# Minibinder substitutions against an Aggregatibacter C-type lysozyme inhibitor domain-containing protein

The target is a C-type lysozyme inhibitor domain-containing protein from Aggregatibacter.

Target sequence: MNKLITAGACLLSLSSCFFNFESEKGGLIYKNNCSYPIDVYISKNAKYTIPISPGKNYIELFIIGDEINPKEPFYIGNGKKGQFHIKNSKNDYILTSCYPN

Starting binder sequence: MRVRIFAEDIPAELERLIQWKIAQFIDLPPGKRRRRIFEVGGKLYLLEFRRVGDELRVYVRQLN

Predicted starting complex, target first:
């Protein structure tokens, strides 16, 4: 349990940990704008990938204050390596593959 | 460096997401942490990746 709220009697009265946690989230949104599936590599040293179907998104959340590196991920799709276009809007980073010119 | 995952009865998809993310955090400096939330099967999981000595520890907590 502990949706970031802990301590016995404080579980109810210190729900501010919930509030702070929920209000302190940002999104990393991986958007596959290609017509083909992509495999997302989190870094150049990654051995595992996440597949994203054409026209679909994958979303991970991060805690505001933690360091993120939205330029580090890349993708391979249709036999070609690509770099995401990155748009930052407030607390969200939208990483779009096959971004139109 | 060793990776240690503190989790029981987690979905296979979450385990794959953890493996995907480890490569990004393998170089965390000692004493640092990074936190992520993943949604799997309608449930939210808080992950904390923390460098402790020569170990990258991954803590998993279901939020809902």
């Amino acid at each position: 349990m502990n949706k970031l709220i802990t301590a016995g009697a404080c579980l109810l009265s210190l729900s501010s940990c919930f509030f702070n946690f929920e209000s302190e989230k940002g999104g990393l949104i991986y958007k596959n704008n290609c017509s083909y599936p992509i495999d997302v590599y989190i870094s150049k040293n990654a051995k595992y990938t996440i597949p994203i179907s054409p026209g679909k998104n994958y979303i991970e959340l991060f805690i505001i204050g933690d360091e993120i590196n939205p330029k580090e991920p890349f993708y391979i799709g249709n036999g070609k390596k690509g770099q995401f276009h990155i748009k930052n809007s407030k607390n969200d980073y939208i990483l779009t593959s096959c971004y139109p010119n | 460096m060793r990776v240690r995952i503190f989790a029981e009865d987690i979905p296979a998809e979450l385990e794959r997401l953890i493996q995907w993310k480890i490569a990004q955090f393998i170089d965390l400096p000692p004493g640092k942490r990074r936190r992520r939330i993943f949604e799997v099967g309608g449930k939210l999981y808080l992950l904390e990746f923390r460098r402790v000595g020569d170990e990258l520890r991954v803590y998993v907590r279901q939020l809902n």

All structures and changes in binding described here are predictions, not measurements.

Variant 1. R36K gives a large loss in predicted affinity relative to the starting design. Arg36, on the binder's second strand, lies against the target's Glu60 and Phe62 and forms a salt bridge with Glu60. With lysine, the binder has no reliable modelled placement. The positive charge is retained, so the site probably depends on arginine's reach or its flat guanidinium group.

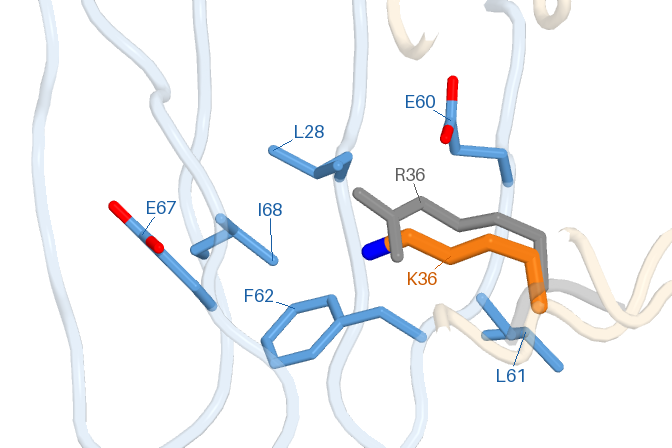
R36K laid onto the earlier design's pose, with the old side chain gray, the new one orange, and target residues including Glu60 and Phe62 blue. Only one of the repeated predictions is pictured each time, with dashes for its possible hydrogen bonds; a bond that most other predictions lack is treated as absent in the text.

Variant 2. A23I is predicted to hurt binding badly. Ala23, on the binder's first helix, only grazes the target's Ile42 and Ala46, and the isoleucine variant yields no dependable complex. A small side chain may be what lets the helix sit close to this target loop.

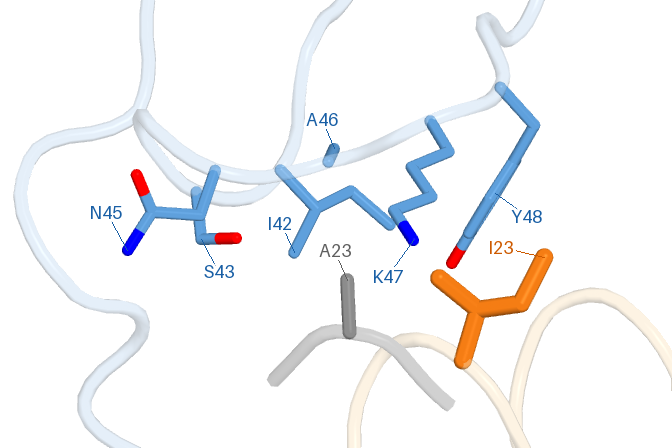
A23I near the target's Ile42, Ala46 and Tyr48.

Variant 3. W20F is computed to be strongly unfavorable. The binder's Trp20, also on the first helix, contacts the target's Tyr30, Val40, Ile42, Tyr48, Thr49, Ile50, Tyr58 and Glu60, and hydrogen bonds to the backbone of Val40. Phenylalanine leaves the binding geometry uncertain. It is aromatic but smaller and has no ring NH, which suggests that this largely hydrophobic site needs the indole's shape, its hydrogen bond, or both.

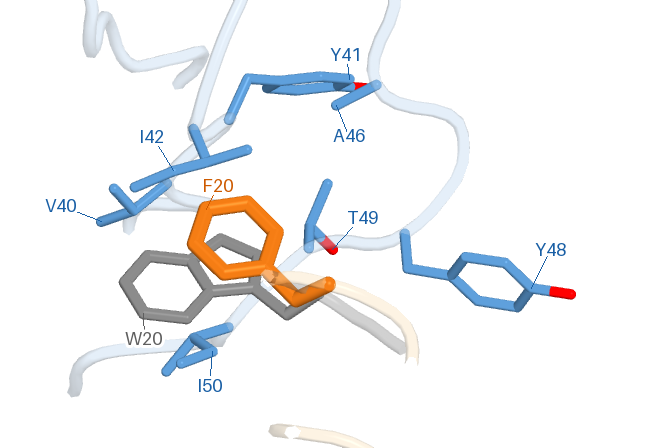
W20F laid onto the earlier design's pose, beside the target's Val40, Ile42, Tyr48 and Ile50.

Variant 4. Carrying A23Y, the binder is predicted to be weaker than the best design so far. In place of alanine's light touch on the target's Ile42 and Ala46, tyrosine rests against Ala46, Lys47 and Tyr48. The added contact brings no benefit. Both larger residues do worse than alanine, but the bulkier tyrosine is less damaging than isoleucine, so shape probably matters as well as size.

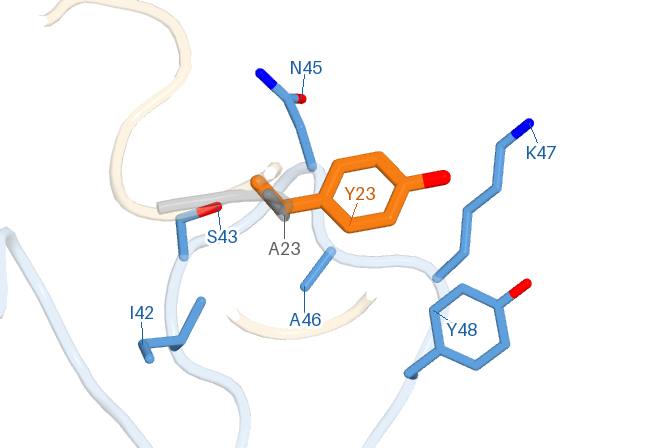
A23Y beside the target's Ala46, Lys47 and Tyr48.

Variant 5. The modelled outcome of I37L is a large loss in target engagement. Ile37, on the binder's second strand, touches the target's Lys25 and Leu61 and makes a backbone-to-backbone hydrogen bond with Leu61. The leucine variant cannot be placed with confidence. The two residues are isomers, so isoleucine's β-branching, which suits strands, may be what supports this pairing.

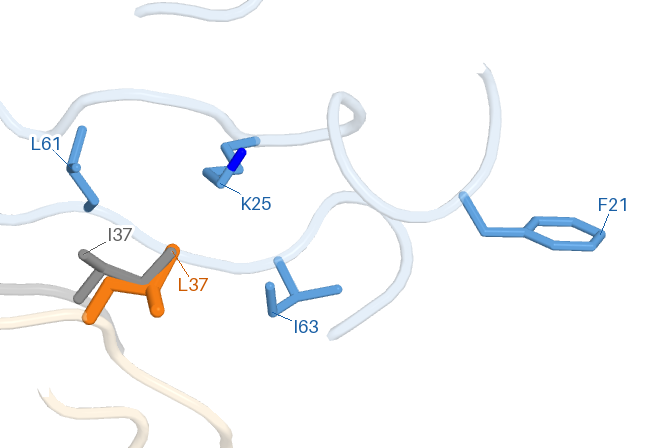
I37L beside the target's Lys25, Leu61 and Ile63.

Variant 6. With Q19F, the binder is expected to hold the target far more loosely. Gln19, on the binder's first helix, lies against the target's Tyr48. Phenylalanine might seem a natural partner for that ring, but no trustworthy complex emerges. The site may prefer a flexible, polar side chain.

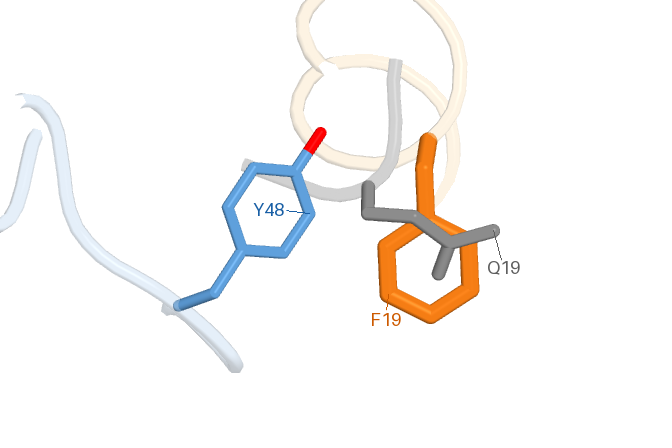
Q19F beside the target's Tyr48.

Variant 7. W20V gives a loss in predicted affinity. Valine keeps only the contact with the target's Tyr48, giving up the rest of tryptophan's packing and the hydrogen bond to Val40. This supports an anchoring role for the binder's Trp20, although the contacts do not explain why valine costs less than phenylalanine.

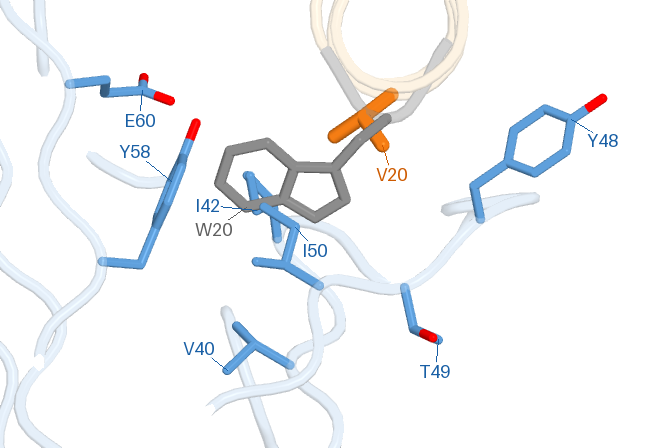
W20V among the target's Val40, Ile42, Tyr48, Ile50 and Tyr58.

Variant 8. R36Q appears to hurt binding severely in the prediction, and the binder's position becomes uncertain. Glutamine can donate hydrogen bonds, but it is shorter than arginine and cannot form the salt bridge with the target's Glu60. Together with the lysine result, this suggests that neither polarity nor charge alone is enough.

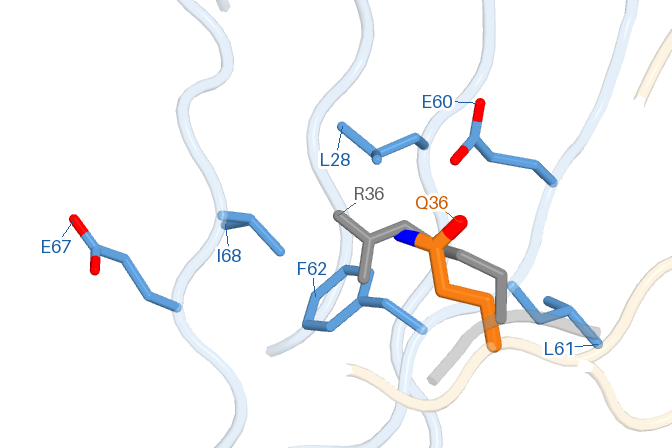
R36Q laid onto the earlier design's pose, near the target's Glu60, Phe62 and Glu67.

Variant 9. R35W is predicted to be highly unfavorable. Arg35, on the binder's second strand, rests on the target's Ile63 and engages Asp66 through both a salt bridge and a hydrogen bond from its own backbone. The tryptophan variant has no convincing bound arrangement. A rigid, neutral ring is probably a poor substitute for arginine beside this acidic loop.

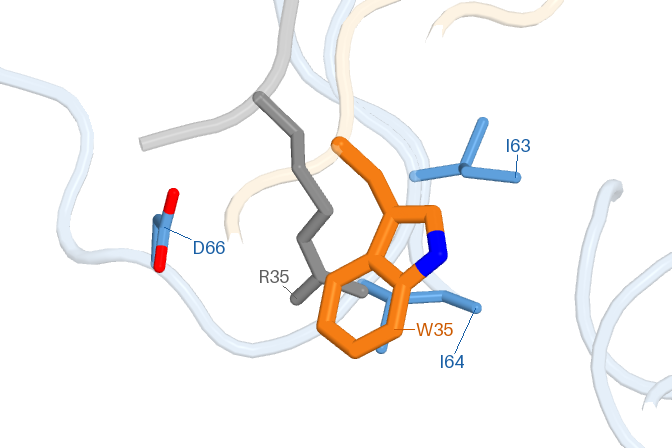
R35W beside the target's Ile63, Ile64 and Asp66.

Variant 10. Carrying R61L, the binder is predicted to bind about as well as the best design so far, and the substitution is not kept. Position 61, on the binder's fourth strand, makes no lasting target contact as either arginine or leucine. Its charge seems to matter little.

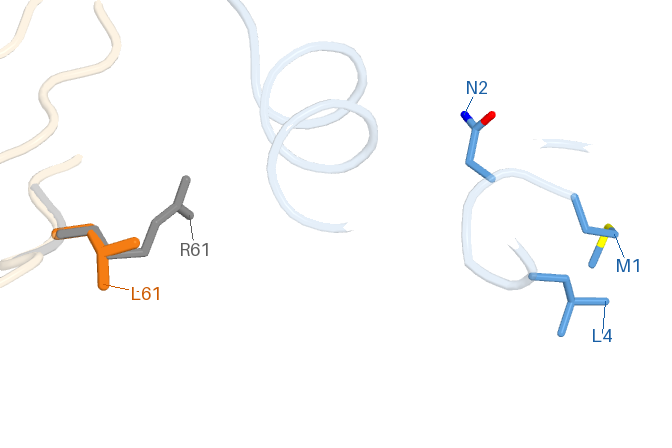
R61L with the target's Met1, Asn2 and Leu4.

Variant 11. The computed outcome of Q19V is a large loss. Where glutamine lies against the target's Tyr48, valine leaves no reliable complex to inspect. Both a large and a small hydrophobic residue fare badly here, pointing to glutamine's polarity, flexibility or compatibility with a helix as the useful property.

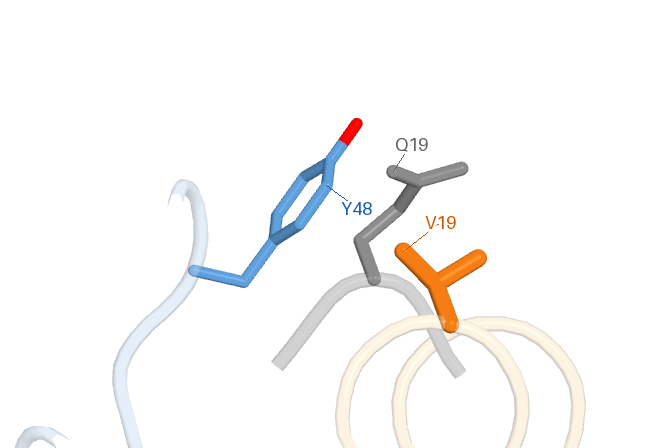
Q19V beside the target's Tyr48.

Variant 12. With Q24H, the binder is predicted to bind more loosely. Gln24, on the binder's first helix, contacts the target's Ile42 and hydrogen bonds to Glu72. Histidine keeps the Ile42 contact but loses the hydrogen bond, perhaps because its ring cannot present a donor in the same place. A new contact between the binder's Arg34 and the target's Asp66 does not make up the difference.

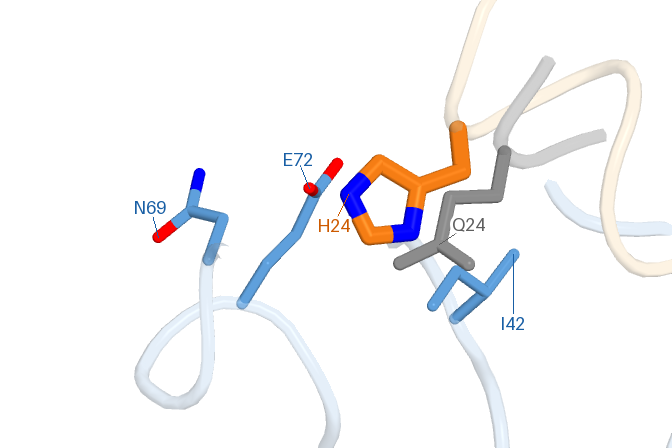
Q24H near the target's Ile42, Asn69 and Glu72.

Variant 13. R36W gives a steep drop in predicted affinity, with no well-defined placement on the target. Tryptophan offers a flat surface that could in principle meet the target's Phe62, but it has no charge for Glu60. Arginine's combination of length, planarity and charge seems to be what the site requires.

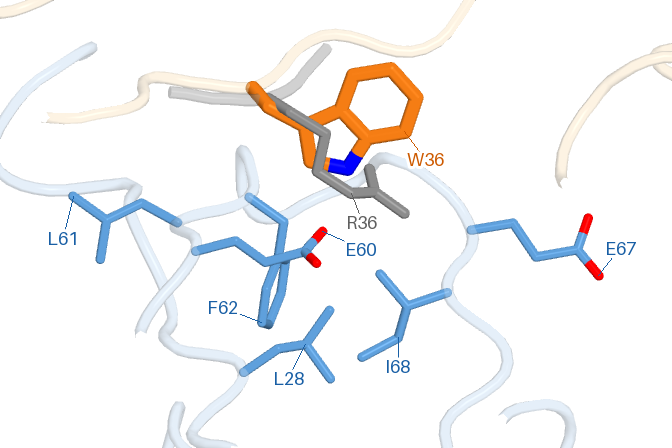
R36W laid onto the earlier design's pose, near the target's Glu60, Leu61 and Phe62.

Variant 14. R35K is expected to hurt binding greatly. Lysine could in principle preserve the salt bridge with the target's Asp66, yet the modelled complex is unreliable. As at the binder's position 36, charge alone appears insufficient, and arginine's geometry may be needed to span the target's Ile63 and Asp66.

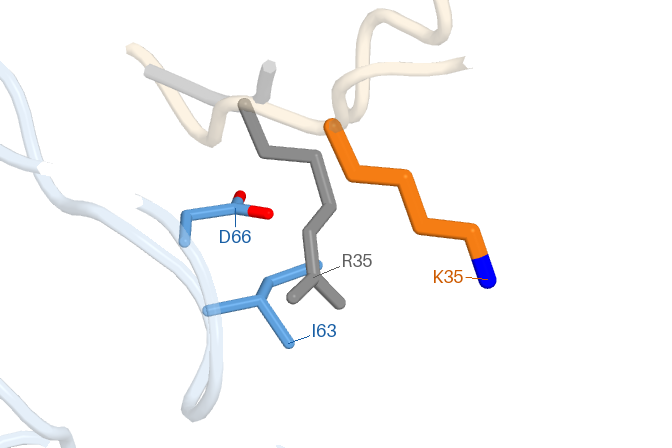
R35K beside the target's Ile63 and Asp66.

Variant 15. I10A is computed to be favorable, and this variant becomes the best design so far. Position 10 lies in a binder loop and has no steady contact with the target before or after the substitution. The contacts do not explain the gain, which may be an indirect effect on the binder's conformation.

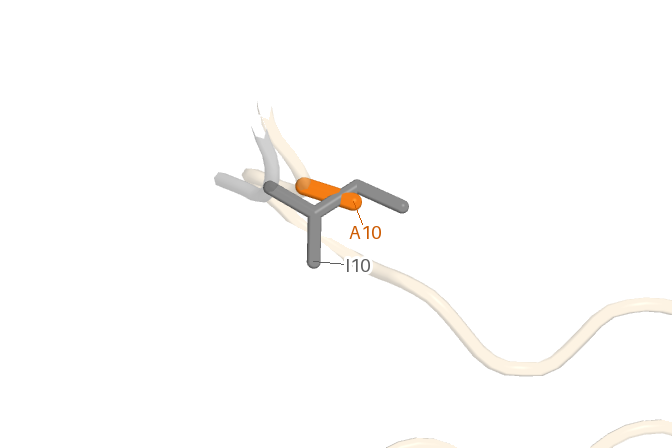
I10A, with no target residue close enough to be drawn.

Variant 16. Carrying L17V on top of I10A, the binder is predicted to be much stronger, and it becomes the best design so far. Leu17, on the binder's first helix, presses against the target's Tyr58, whereas valine only brushes Ile50 and Tyr58. Meanwhile the binder's Arg16 gains a hydrogen bond to the backbone of the target's Thr49. The binder's Lys21 and Arg36 also recover packing against the target's Glu60, present at the start but absent with I10A alone. The shorter side chain may let its neighbors settle more closely onto the target.

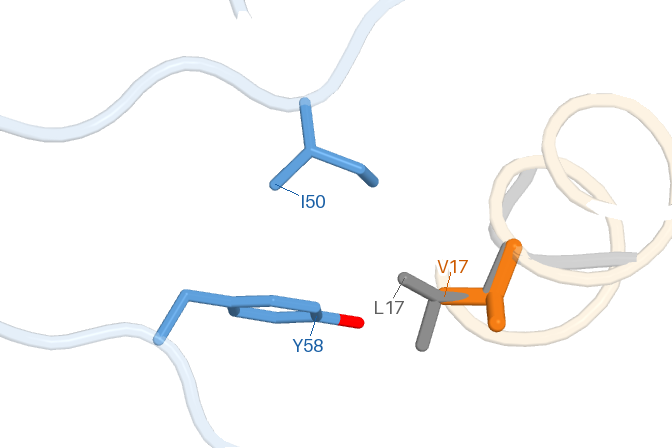
L17V beside the target's Ile50 and Tyr58.

Variant 17. The predicted outcome of R36K, now added to I10A+L17V, is again a large loss. In this background the binder's Arg36 hydrogen bonds to the backbone of the target's Glu67, in addition to its Glu60 salt bridge and its packing on Glu60 and Phe62. Lysine once more leaves the complex uncertain, so the gains elsewhere do not seem to relax the need for arginine.

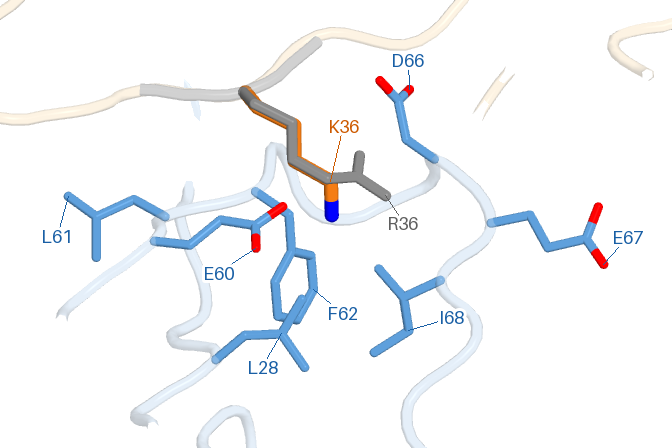
R36K laid onto the earlier design's pose, near the target's Glu60, Phe62, Asp66 and Glu67.

Variant 18. With Q24L, the binder is expected to bind far more loosely than the best design so far. Leucine touches the target's Ile42 and Lys71 but cannot hydrogen bond to Glu72. The binder's Lys21 loses packing on the target's Ile42 and Glu60, and its Arg36 loses the hydrogen bond to Glu67. New contacts do not compensate: the binder's Arg16 and Val17 meet the target's Ile50 and Tyr58, respectively, and its Asp27 forms a salt bridge with Lys71. Histidine also gives up the Glu72 bond, which suggests that this bond helps position the helix.

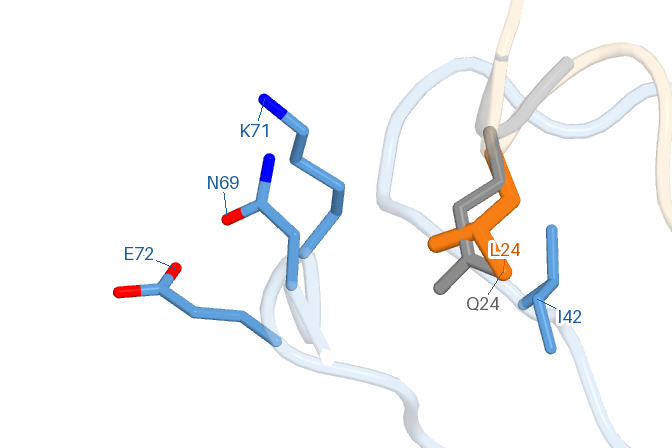
Q24L near the target's Ile42, Lys71 and Glu72.

Variant 19. V17Y gives a loss in predicted affinity. Unlike valine, which sits lightly by the target's Ile50 and Tyr58, tyrosine reaches Glu60, packing against it and forming a hydrogen bond. The binder's Trp20 also picks up Glu60, and its Ala23 gains contact with the target's Asn45 and a backbone hydrogen bond to Ser43. On the binder's strand, however, Arg36 loses its packing on Glu60 and its hydrogen bond to Glu67, and Phe38 loses Tyr58. The large ring probably adds helix contacts at the strand's expense.

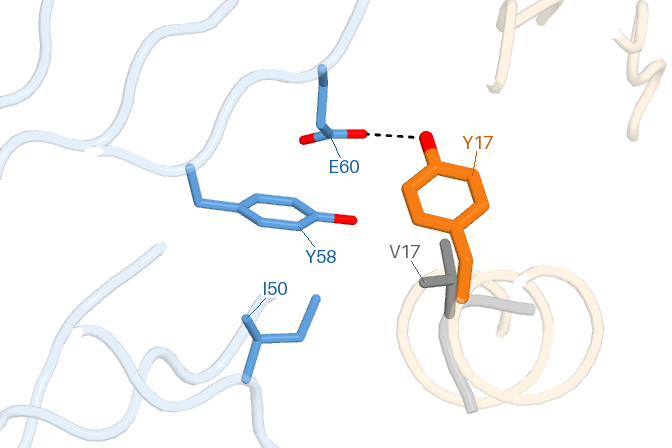
V17Y beside the target's Ile50, Tyr58 and Glu60.

The best design overall is I10A+L17V, which has a confidently modelled interface and is predicted to bind far better than the starting design.

Final binder sequence: MRVRIFAEDAPAELERVIQWKIAQFIDLPPGKRRRRIFEVGGKLYLLEFRRVGDELRVYVRQLN

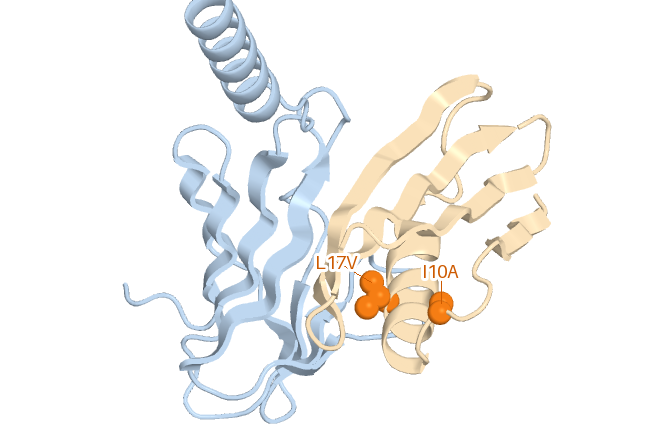
The whole final complex, with the target pale blue, the binder pale orange, and the side chains of Ala10 and Val17 as orange spheres.

The predictions favor a binder that meets this target with a helix and a strand. On the helix, they favor tryptophan at 20, filling the hydrophobic site around the target's Val40, Ile42 and Ile50 and bonding to the Val40 backbone. Glutamine is preferred at 19, against the target's Tyr48, and at 24, where it reaches Glu72. Nearby side chains do best small, with alanine at 23 and valine at 17. Alanine is also favored at 10, away from the interface.

On the strand, the predictions favor arginine at 35 and 36, facing the target's Asp66 and Glu60, and isoleucine at 37, paired with Leu61. The binder's Arg16, Lys21, Arg34 and Phe38 also contact the target, but their preferences are untested. The changes to avoid, by these predictions, are added bulk at 17 or 23, hydrophobic replacements for the glutamines, and seemingly conservative swaps at the core positions: lysine for arginine, phenylalanine for tryptophan, and leucine for isoleucine.